# Fitting a Two-Helix Minibinder to a Histidine Phosphotransferase

The target is a histidine phosphotransferase from Sediminimonas, possibly one domain of the full protein. Proteins of this family pass phosphoryl groups along signalling pathways. Structures and binding effects alike are computed here, not measured in a laboratory.

Target sequence: MIGSRICHDLISPIGAIMNGLEMMHLSEVPPSPEIDLIDECATHASARIRFFRLAYGETNTDYSISGTEIRDILDAMTLNGRVSYDWQVNGDVKRHEARIAFLGLQCLEAVLPRGGRITVKRPHTGIWQLVAEGHNMNMSADLAGMLRDGPKADALCAANVHFAMLSGVLRGAGRKPELEGTADTGTVTLRF

The starting design is a minibinder of 64 residues.

Starting sequence: NRAEKVAERYRLENLAEVLKKLKEPIKKSSPHSGDDTKKQLKFLIEIVDNILDNIEELEAESEN

In the model, two binder helices lie against the target's helices. Helix 1 begins near the target's Leu156 and Val161, crosses Phe52 and Tyr56, and ends near Leu37 and Ile38. Helix 2 runs from the target's Met24 past Ile17 to Arg5, where the binder's Glu61 forms a salt bridge. Much of the contact is nonpolar, with polar and charged groups among it.

Each candidate below changes the working design, meaning the best design so far, and is compared with it.

## 1. Glutamate 8 to glutamine, lysine 21 to isoleucine

The first candidate carries two substitutions in helix 1, and together they are predicted to diminish binding greatly. The working design is unchanged. The binder's Glu8 lies against the target's Ile2, Gly3 and Ile6. Gln8 keeps Ile2, adds Phe52 and Tyr56, and hydrogen-bonds to the backbone of Gly3. Lys21 loses its hydrogen bond to the backbone of the target's Asn80, and Ile21 only grazes Cys41. Glutamine is close to glutamate in size but uncharged, so the lost negative charge may matter.

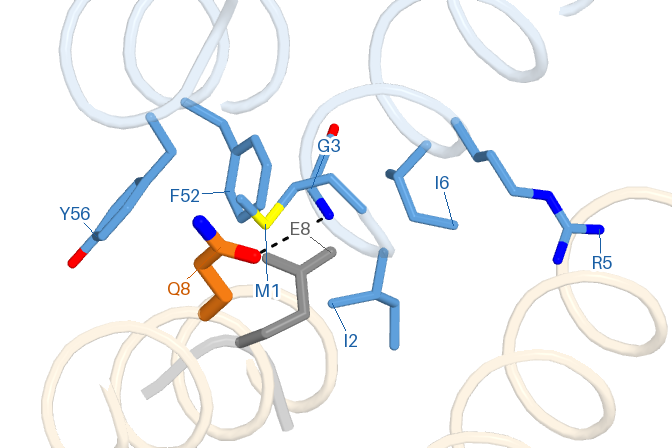
Glutamate 8 to glutamine, with the old side chain gray, the new one orange and target residues including Ile2, Gly3, Ile6, Phe52 and Tyr56 blue. Here and below, any dashes link polar atoms that lie close in one sampled model; the text follows the consensus of the predictions, so the two can differ.

## 2. Valine 18 to asparagine, leucine 41 to tyrosine

This pair, one substitution in each helix, is computed to be strongly unfavorable, and the working design stands. In it, the binder's Val18 rests on the target's His44 and Ala45, while Leu41 covers Met24. The model settles on no trustworthy placement for the candidate, so its new contacts cannot be read. One possible reason is that tyrosine is too bulky for leucine's place beside Met24.

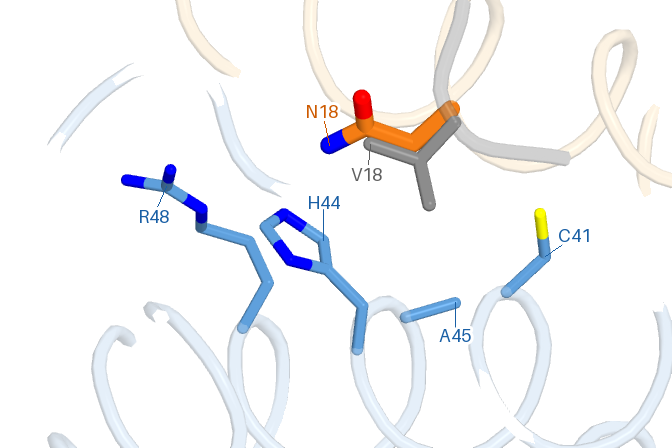
Valine 18 to asparagine, near the target's Cys41, His44, Ala45 and Arg48.

## 3. Alanine 3 to phenylalanine, asparagine 54 to methionine

The candidate underperforms the working design in silico by a wide margin and is set aside. The binder's Ala3, near the start of helix 1, makes only slight contact with the target's Leu156, Val161 and Met165. Asn54, in helix 2, is similarly loose against Leu10 and Pro13. Again the prediction gives no dependable pose. Phenylalanine's large, rigid ring may not fit where alanine sat, though the pair leaves the blame undivided.

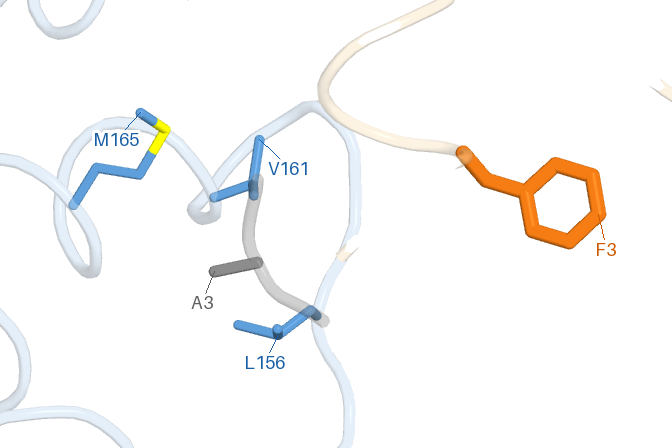
Alanine 3 to phenylalanine, laid onto the earlier design's pose, near the target's Leu156, Val161 and Met165.

## 4. Leucine 12 to serine, glutamine 40 to lysine

Together these substitutions are predicted to be very harmful, so neither is carried forward. In helix 2, Lys40 keeps what Gln40 had: contact with the target's Met24 and a hydrogen bond to Ser27. In helix 1, Ser12 still touches Ile6, as Leu12 did, but nearby Leu15 loses Arg48, and Leu19 loses Ile14 and Ala45. A small polar serine probably suits nonpolar Ile6 less well than leucine.

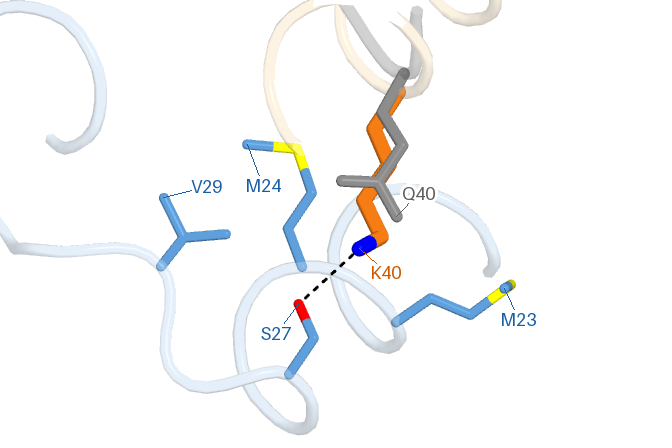
Glutamine 40 to lysine, near the target's Met23, Met24, Ser27 and Val29.

## 5. Glutamate 4 to tyrosine, leucine 12 to alanine

This candidate is also predicted to diminish binding greatly, and the working design remains in place. The binder's Glu4 hardly meets the target, whereas Tyr4 lies against Met1, Tyr56 and Met165 and hydrogen-bonds to the backbone of Tyr56. Ala12, by contrast, has only faint contact with Ile2, Ile6 and Phe52. The new contacts at position 4 do not rescue the design; the smaller side chain at 12 may leave nonpolar surface poorly covered.

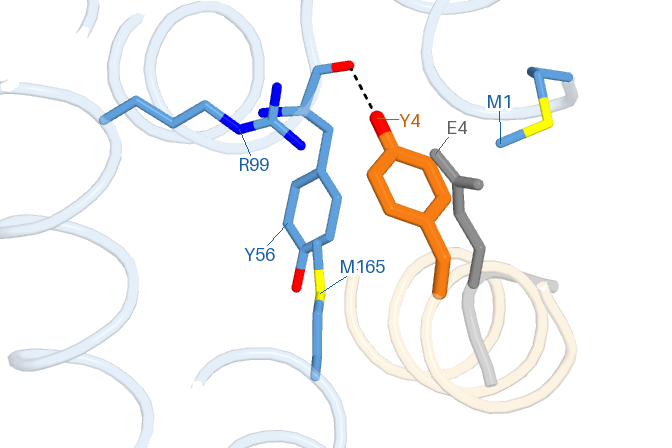
Glutamate 4 to tyrosine, near the target's Met1, Tyr56, Arg99 and Met165.

## 6. Arginine 2 to asparagine, alanine 7 to tyrosine

Computed to be highly unfavorable, this pair leaves the working design as it was. The binder's Arg2 only brushes the target's Leu156. Ala7, one turn or so further along helix 1, sits directly on Val161 and His162. No reliable pose emerges for the candidate. Tyrosine is far larger than alanine, so crowding at position 7 is a plausible cause, but not an isolated one.

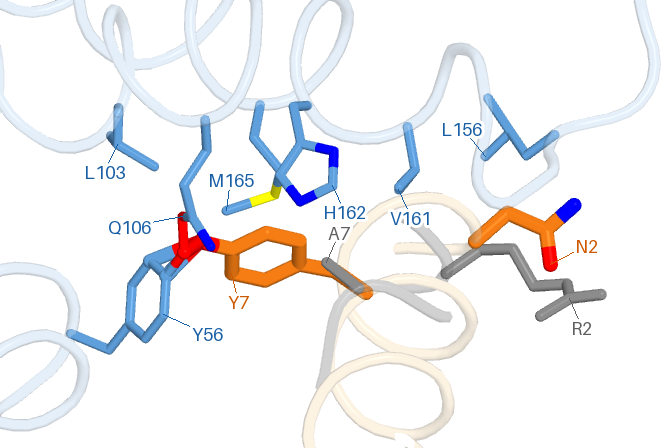
Arginine 2 to asparagine and alanine 7 to tyrosine, near the target's Tyr56, Leu156, Val161, His162 and Met165.

## 7. Alanine 3 to isoleucine, lysine 21 to aspartate

These two substitutions are predicted to be harmless overall: binding comes out about the same, and the working design is kept. Ile3 gains firm contact with the target's Ala164 and Met165, where Ala3 had little. Asp21 gives up the hydrogen bond to the backbone of Asn80 and only skims Cys41. Added nonpolar contact at position 3 may offset losses elsewhere, including those of Leu15 and Leu19 against Ala45.

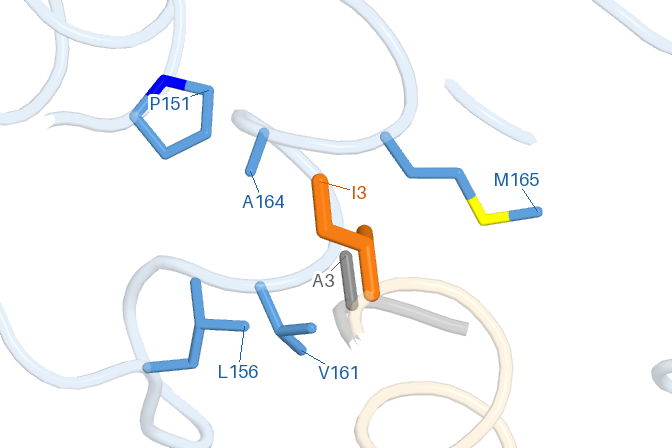
Alanine 3 to isoleucine, near the target's Pro151, Leu156, Val161, Ala164 and Met165.

## 8. Arginine 2 to glutamate, glutamate 8 to alanine

Here the computed effect is a large loss, and the candidate is dropped. The binder's Glu2 settles on the target's Leu156, more closely than Arg2 did. Ala8 keeps Ile2 but loses Gly3 and Ile6. As with glutamine in the first candidate, the negative charge at position 8 is gone, which fits the idea that it helps; the change at position 2 keeps that uncertain.

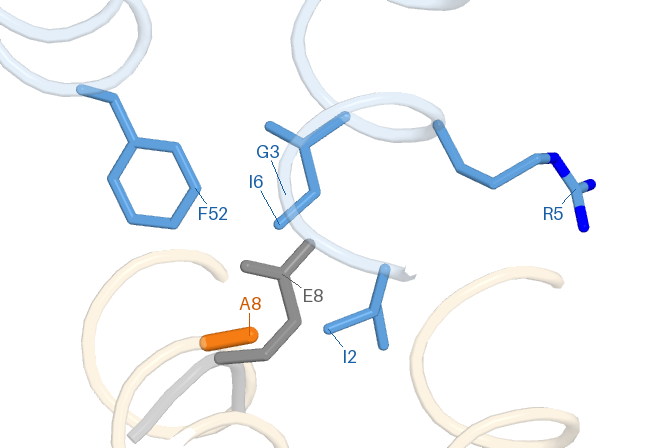
Glutamate 8 to alanine, near the target's Ile2, Gly3, Arg5, Ile6 and Phe52.

## 9. Proline 25 to alanine, leucine 58 to glutamine

This candidate outperforms the working design in silico by a clear margin. Both substitutions are carried forward. Ala25, near the end of helix 1, keeps the target's Leu37 and Ile38 but gives up Glu34. In helix 2, Leu58 lay against Arg5, Asp9 and Leu10; Gln58 touches Arg5 and Ile6 and hydrogen-bonds to Asp9. A polar amide plausibly suits these charged neighbors better than leucine, although the pair does not show how much each substitution contributes.

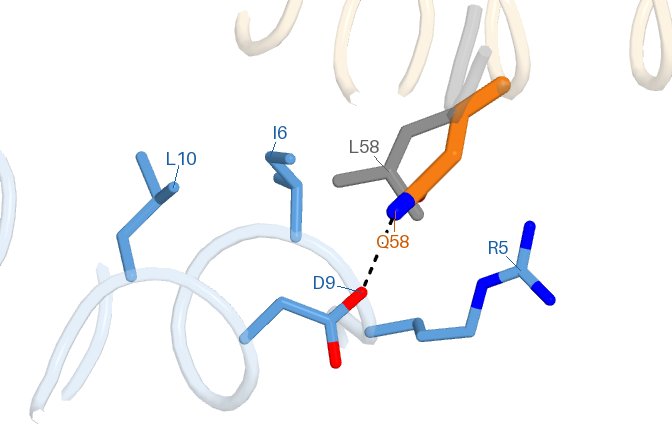
Leucine 58 to glutamine, near the target's Arg5, Ile6, Asp9 and Leu10.

## 10. Asparagine 14 to aspartate, glutamate 61 to aspartate

Tested on the new working design, this pair is predicted to be severely harmful and is not kept. The binder's Asn14 hydrogen-bonds to the target's Arg48 and also lies against Phe52; Asp14 holds no steady contact with either. Asp61 retains the salt bridge to Arg5. The lost contacts at 14 may account for the drop, but the contacts do not explain why an acid fails to hold on to an arginine.

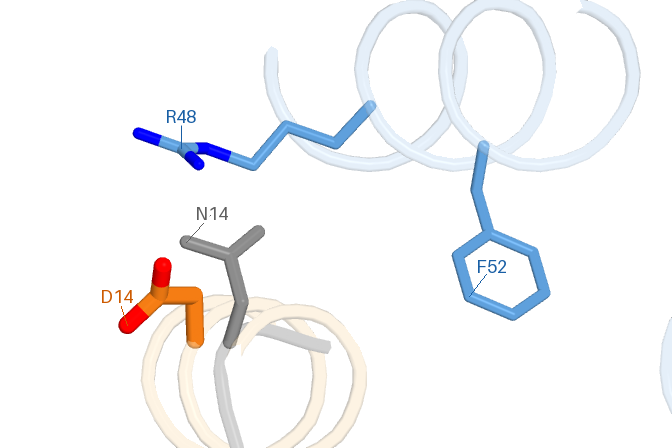
Asparagine 14 to aspartate, near the target's Arg48 and Phe52.

## 11. Leucine 12 to alanine, alanine 25 to glutamine

The pair is predicted to diminish binding, a plain loss, and the working design is retained. Gln25 still covers the target's Leu37 and Ile38, just as Ala25 does. Ala12 is left with marginal contact to Ile6, while Glu8 gains hydrogen bonds to Ser4 and to the backbone of Arg5. The likeliest inference is again that alanine is too small at position 12, though Gln25 may contribute.

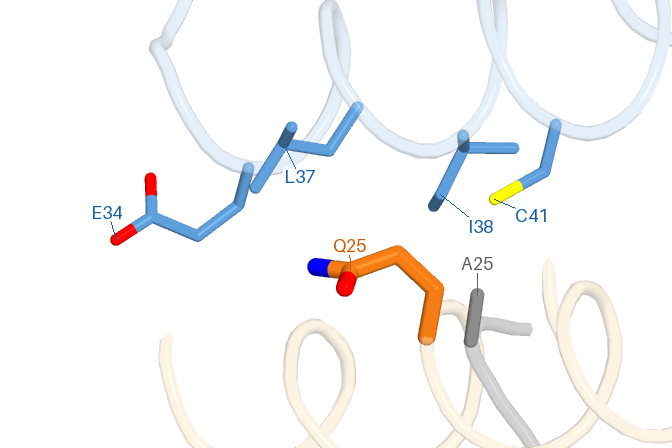
Alanine 25 to glutamine, near the target's Glu34, Leu37, Ile38 and Cys41.

## 12. Arginine 11 to leucine, leucine 41 to isoleucine

Binding is expected to suffer heavily from this combination, which is discarded. Leu11 stays against the target's Phe52 and Tyr56 but loses the hydrogen bond that Arg11 makes to Ser4. In helix 2, Ile41 makes only glancing contact with Met24, which Leu41 covers properly. Isoleucine branches differently from leucine, and that poorer match at 41 may be part of the cost.

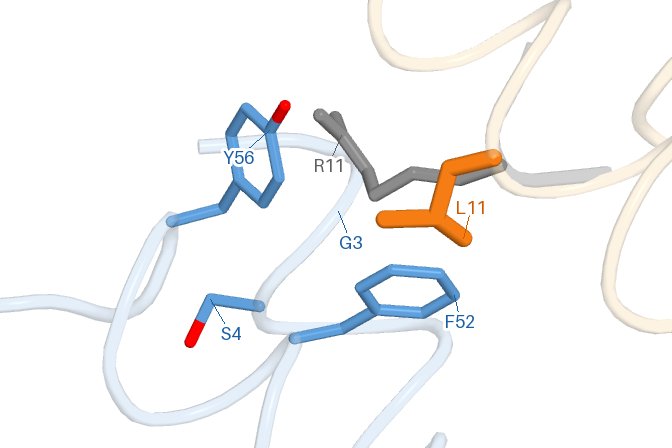
Arginine 11 to leucine, near the target's Gly3, Ser4, Phe52 and Tyr56.

## 13. Tyrosine 10 to arginine, leucine 22 to phenylalanine

This candidate falls far below the working design in silico, and neither substitution is adopted. The binder's Tyr10 meets the target's Phe52 and His162, and Leu22 sits among Ile17, Ile38, Cys41 and Ala42. The model offers no pose worth trusting for the replacements. Phenylalanine may be too bulky for leucine's place at 22, but the loss of an aromatic ring at 10 could equally contribute.

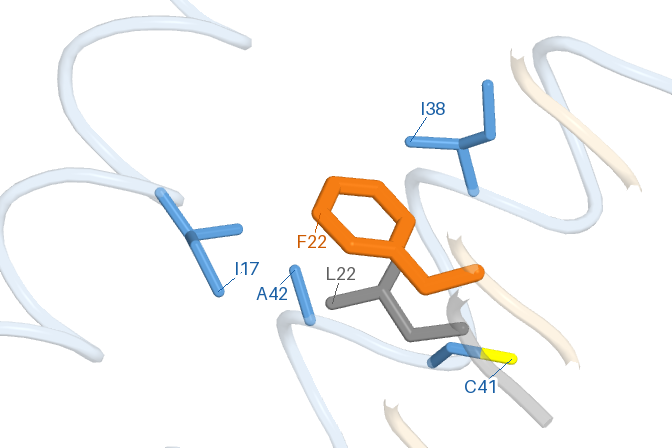
Leucine 22 to phenylalanine, near the target's Ile17, Ile38, Cys41 and Ala42.

## 14. Alanine 3 to methionine, leucine 19 to phenylalanine

Together these substitutions are computed to be clearly favorable, and both enter the working design. Met3 lies firmly against the target's Leu156, Val161, Ala164 and Met165, which Ala3 scarcely met. Leu19 had slight contact with Ala45; Phe19 reaches Leu10, Ile14, Ala45 and Ile49. Larger nonpolar side chains on nonpolar surface probably explain the gain, with the share of each unknown.

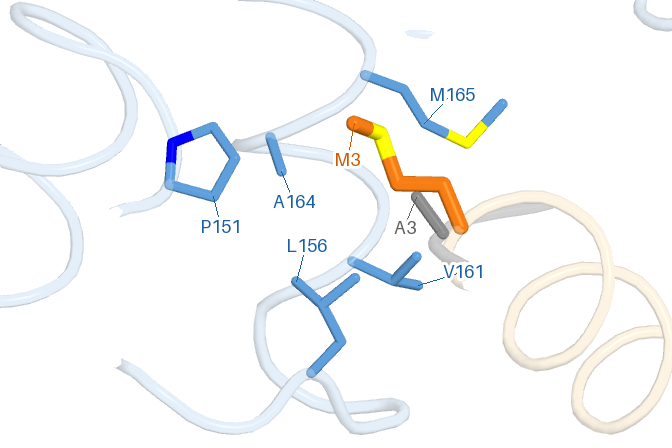
Alanine 3 to methionine, near the target's Pro151, Leu156, Val161, Ala164 and Met165.

## 15. Arginine 11 to isoleucine, asparagine 14 to threonine

Predicted binding is essentially unchanged, so the working design stays as it is. Ile11 loses the hydrogen bond to the target's Ser4 but keeps Phe52 and Tyr56 and adds Ile2. Thr14 loses the hydrogen bond to Arg48 yet still lies against Arg48 and Phe52. Retained packing may compensate for the lost hydrogen bonds, which therefore do not look indispensable.

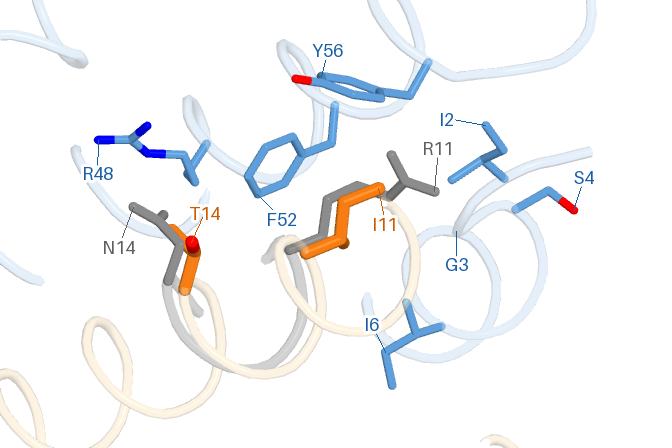
Arginine 11 to isoleucine and asparagine 14 to threonine, near the target's Ile2, Ser4, Arg48, Phe52 and Tyr56.

## 16. Leucine 22 to glutamate, isoleucine 51 to leucine

The last candidate is predicted to be very harmful, and the working design does not change. The binder's Leu22 lies against the target's Ile17, Cys41 and Ala42, and Ile51 against Leu10 and Pro13. No placement of the new side chains can be relied on. A charged glutamate is a poor match for the nonpolar surroundings of position 22, which may explain much of the loss.

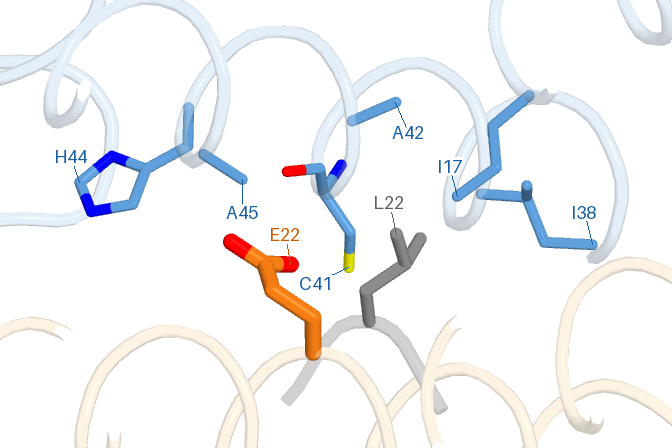
Leucine 22 to glutamate, near the target's Ile17, Ile38, Cys41, Ala42, His44 and Ala45.

## The final design

The best design overall is the one reached at candidate 14. It differs from the start by alanine 3 to methionine, leucine 19 to phenylalanine, proline 25 to alanine and leucine 58 to glutamine, and its predicted binding is far better than the starting design's.

Final sequence: NRMEKVAERYRLENLAEVFKKLKEAIKKSSPHSGDDTKKQLKFLIEIVDNILDNIEEQEAESEN

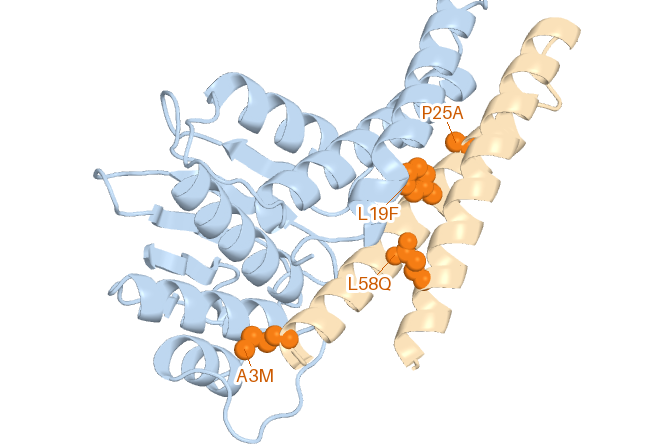
The whole final complex, with the target pale blue, the binder pale orange and the side chains that differ from the start shown as orange spheres.

## What this target wants from a binder

The predictions favor a nonpolar core along both helices. Leucine suits position 12 beside the target's Ile6, position 22 beside Ile17, Cys41 and Ala42, and position 41 beside Met24. Every replacement tried at these positions came with a loss, though always alongside a second substitution. Phenylalanine at 19 and methionine at 3 extend this core. Position 3 also appears to accept isoleucine, but phenylalanine there fared badly in its pair.

Polar groups are favored where the target offers partners. Glutamine at 58 answers Arg5 and Asp9, and an acid at 61 holds the salt bridge to Arg5. Glutamate looks worth keeping at 8, since both uncharged replacements appeared in much weaker candidates. At 14, asparagine or threonine keeps contact with Arg48 and Phe52, whereas aspartate does not. Position 11 seems to need packing on Phe52 and Tyr56 more than its hydrogen bond.

The things to avoid are a charge at 22, a shrunken side chain at 12 and, more tentatively, a bulky ring at 7 or the loss of tyrosine at 10. More contacts alone are no guarantee: tyrosine at 4 gained several in a candidate that still fell far behind. Because the substitutions were tested in pairs, each of these lessons is best checked with single changes.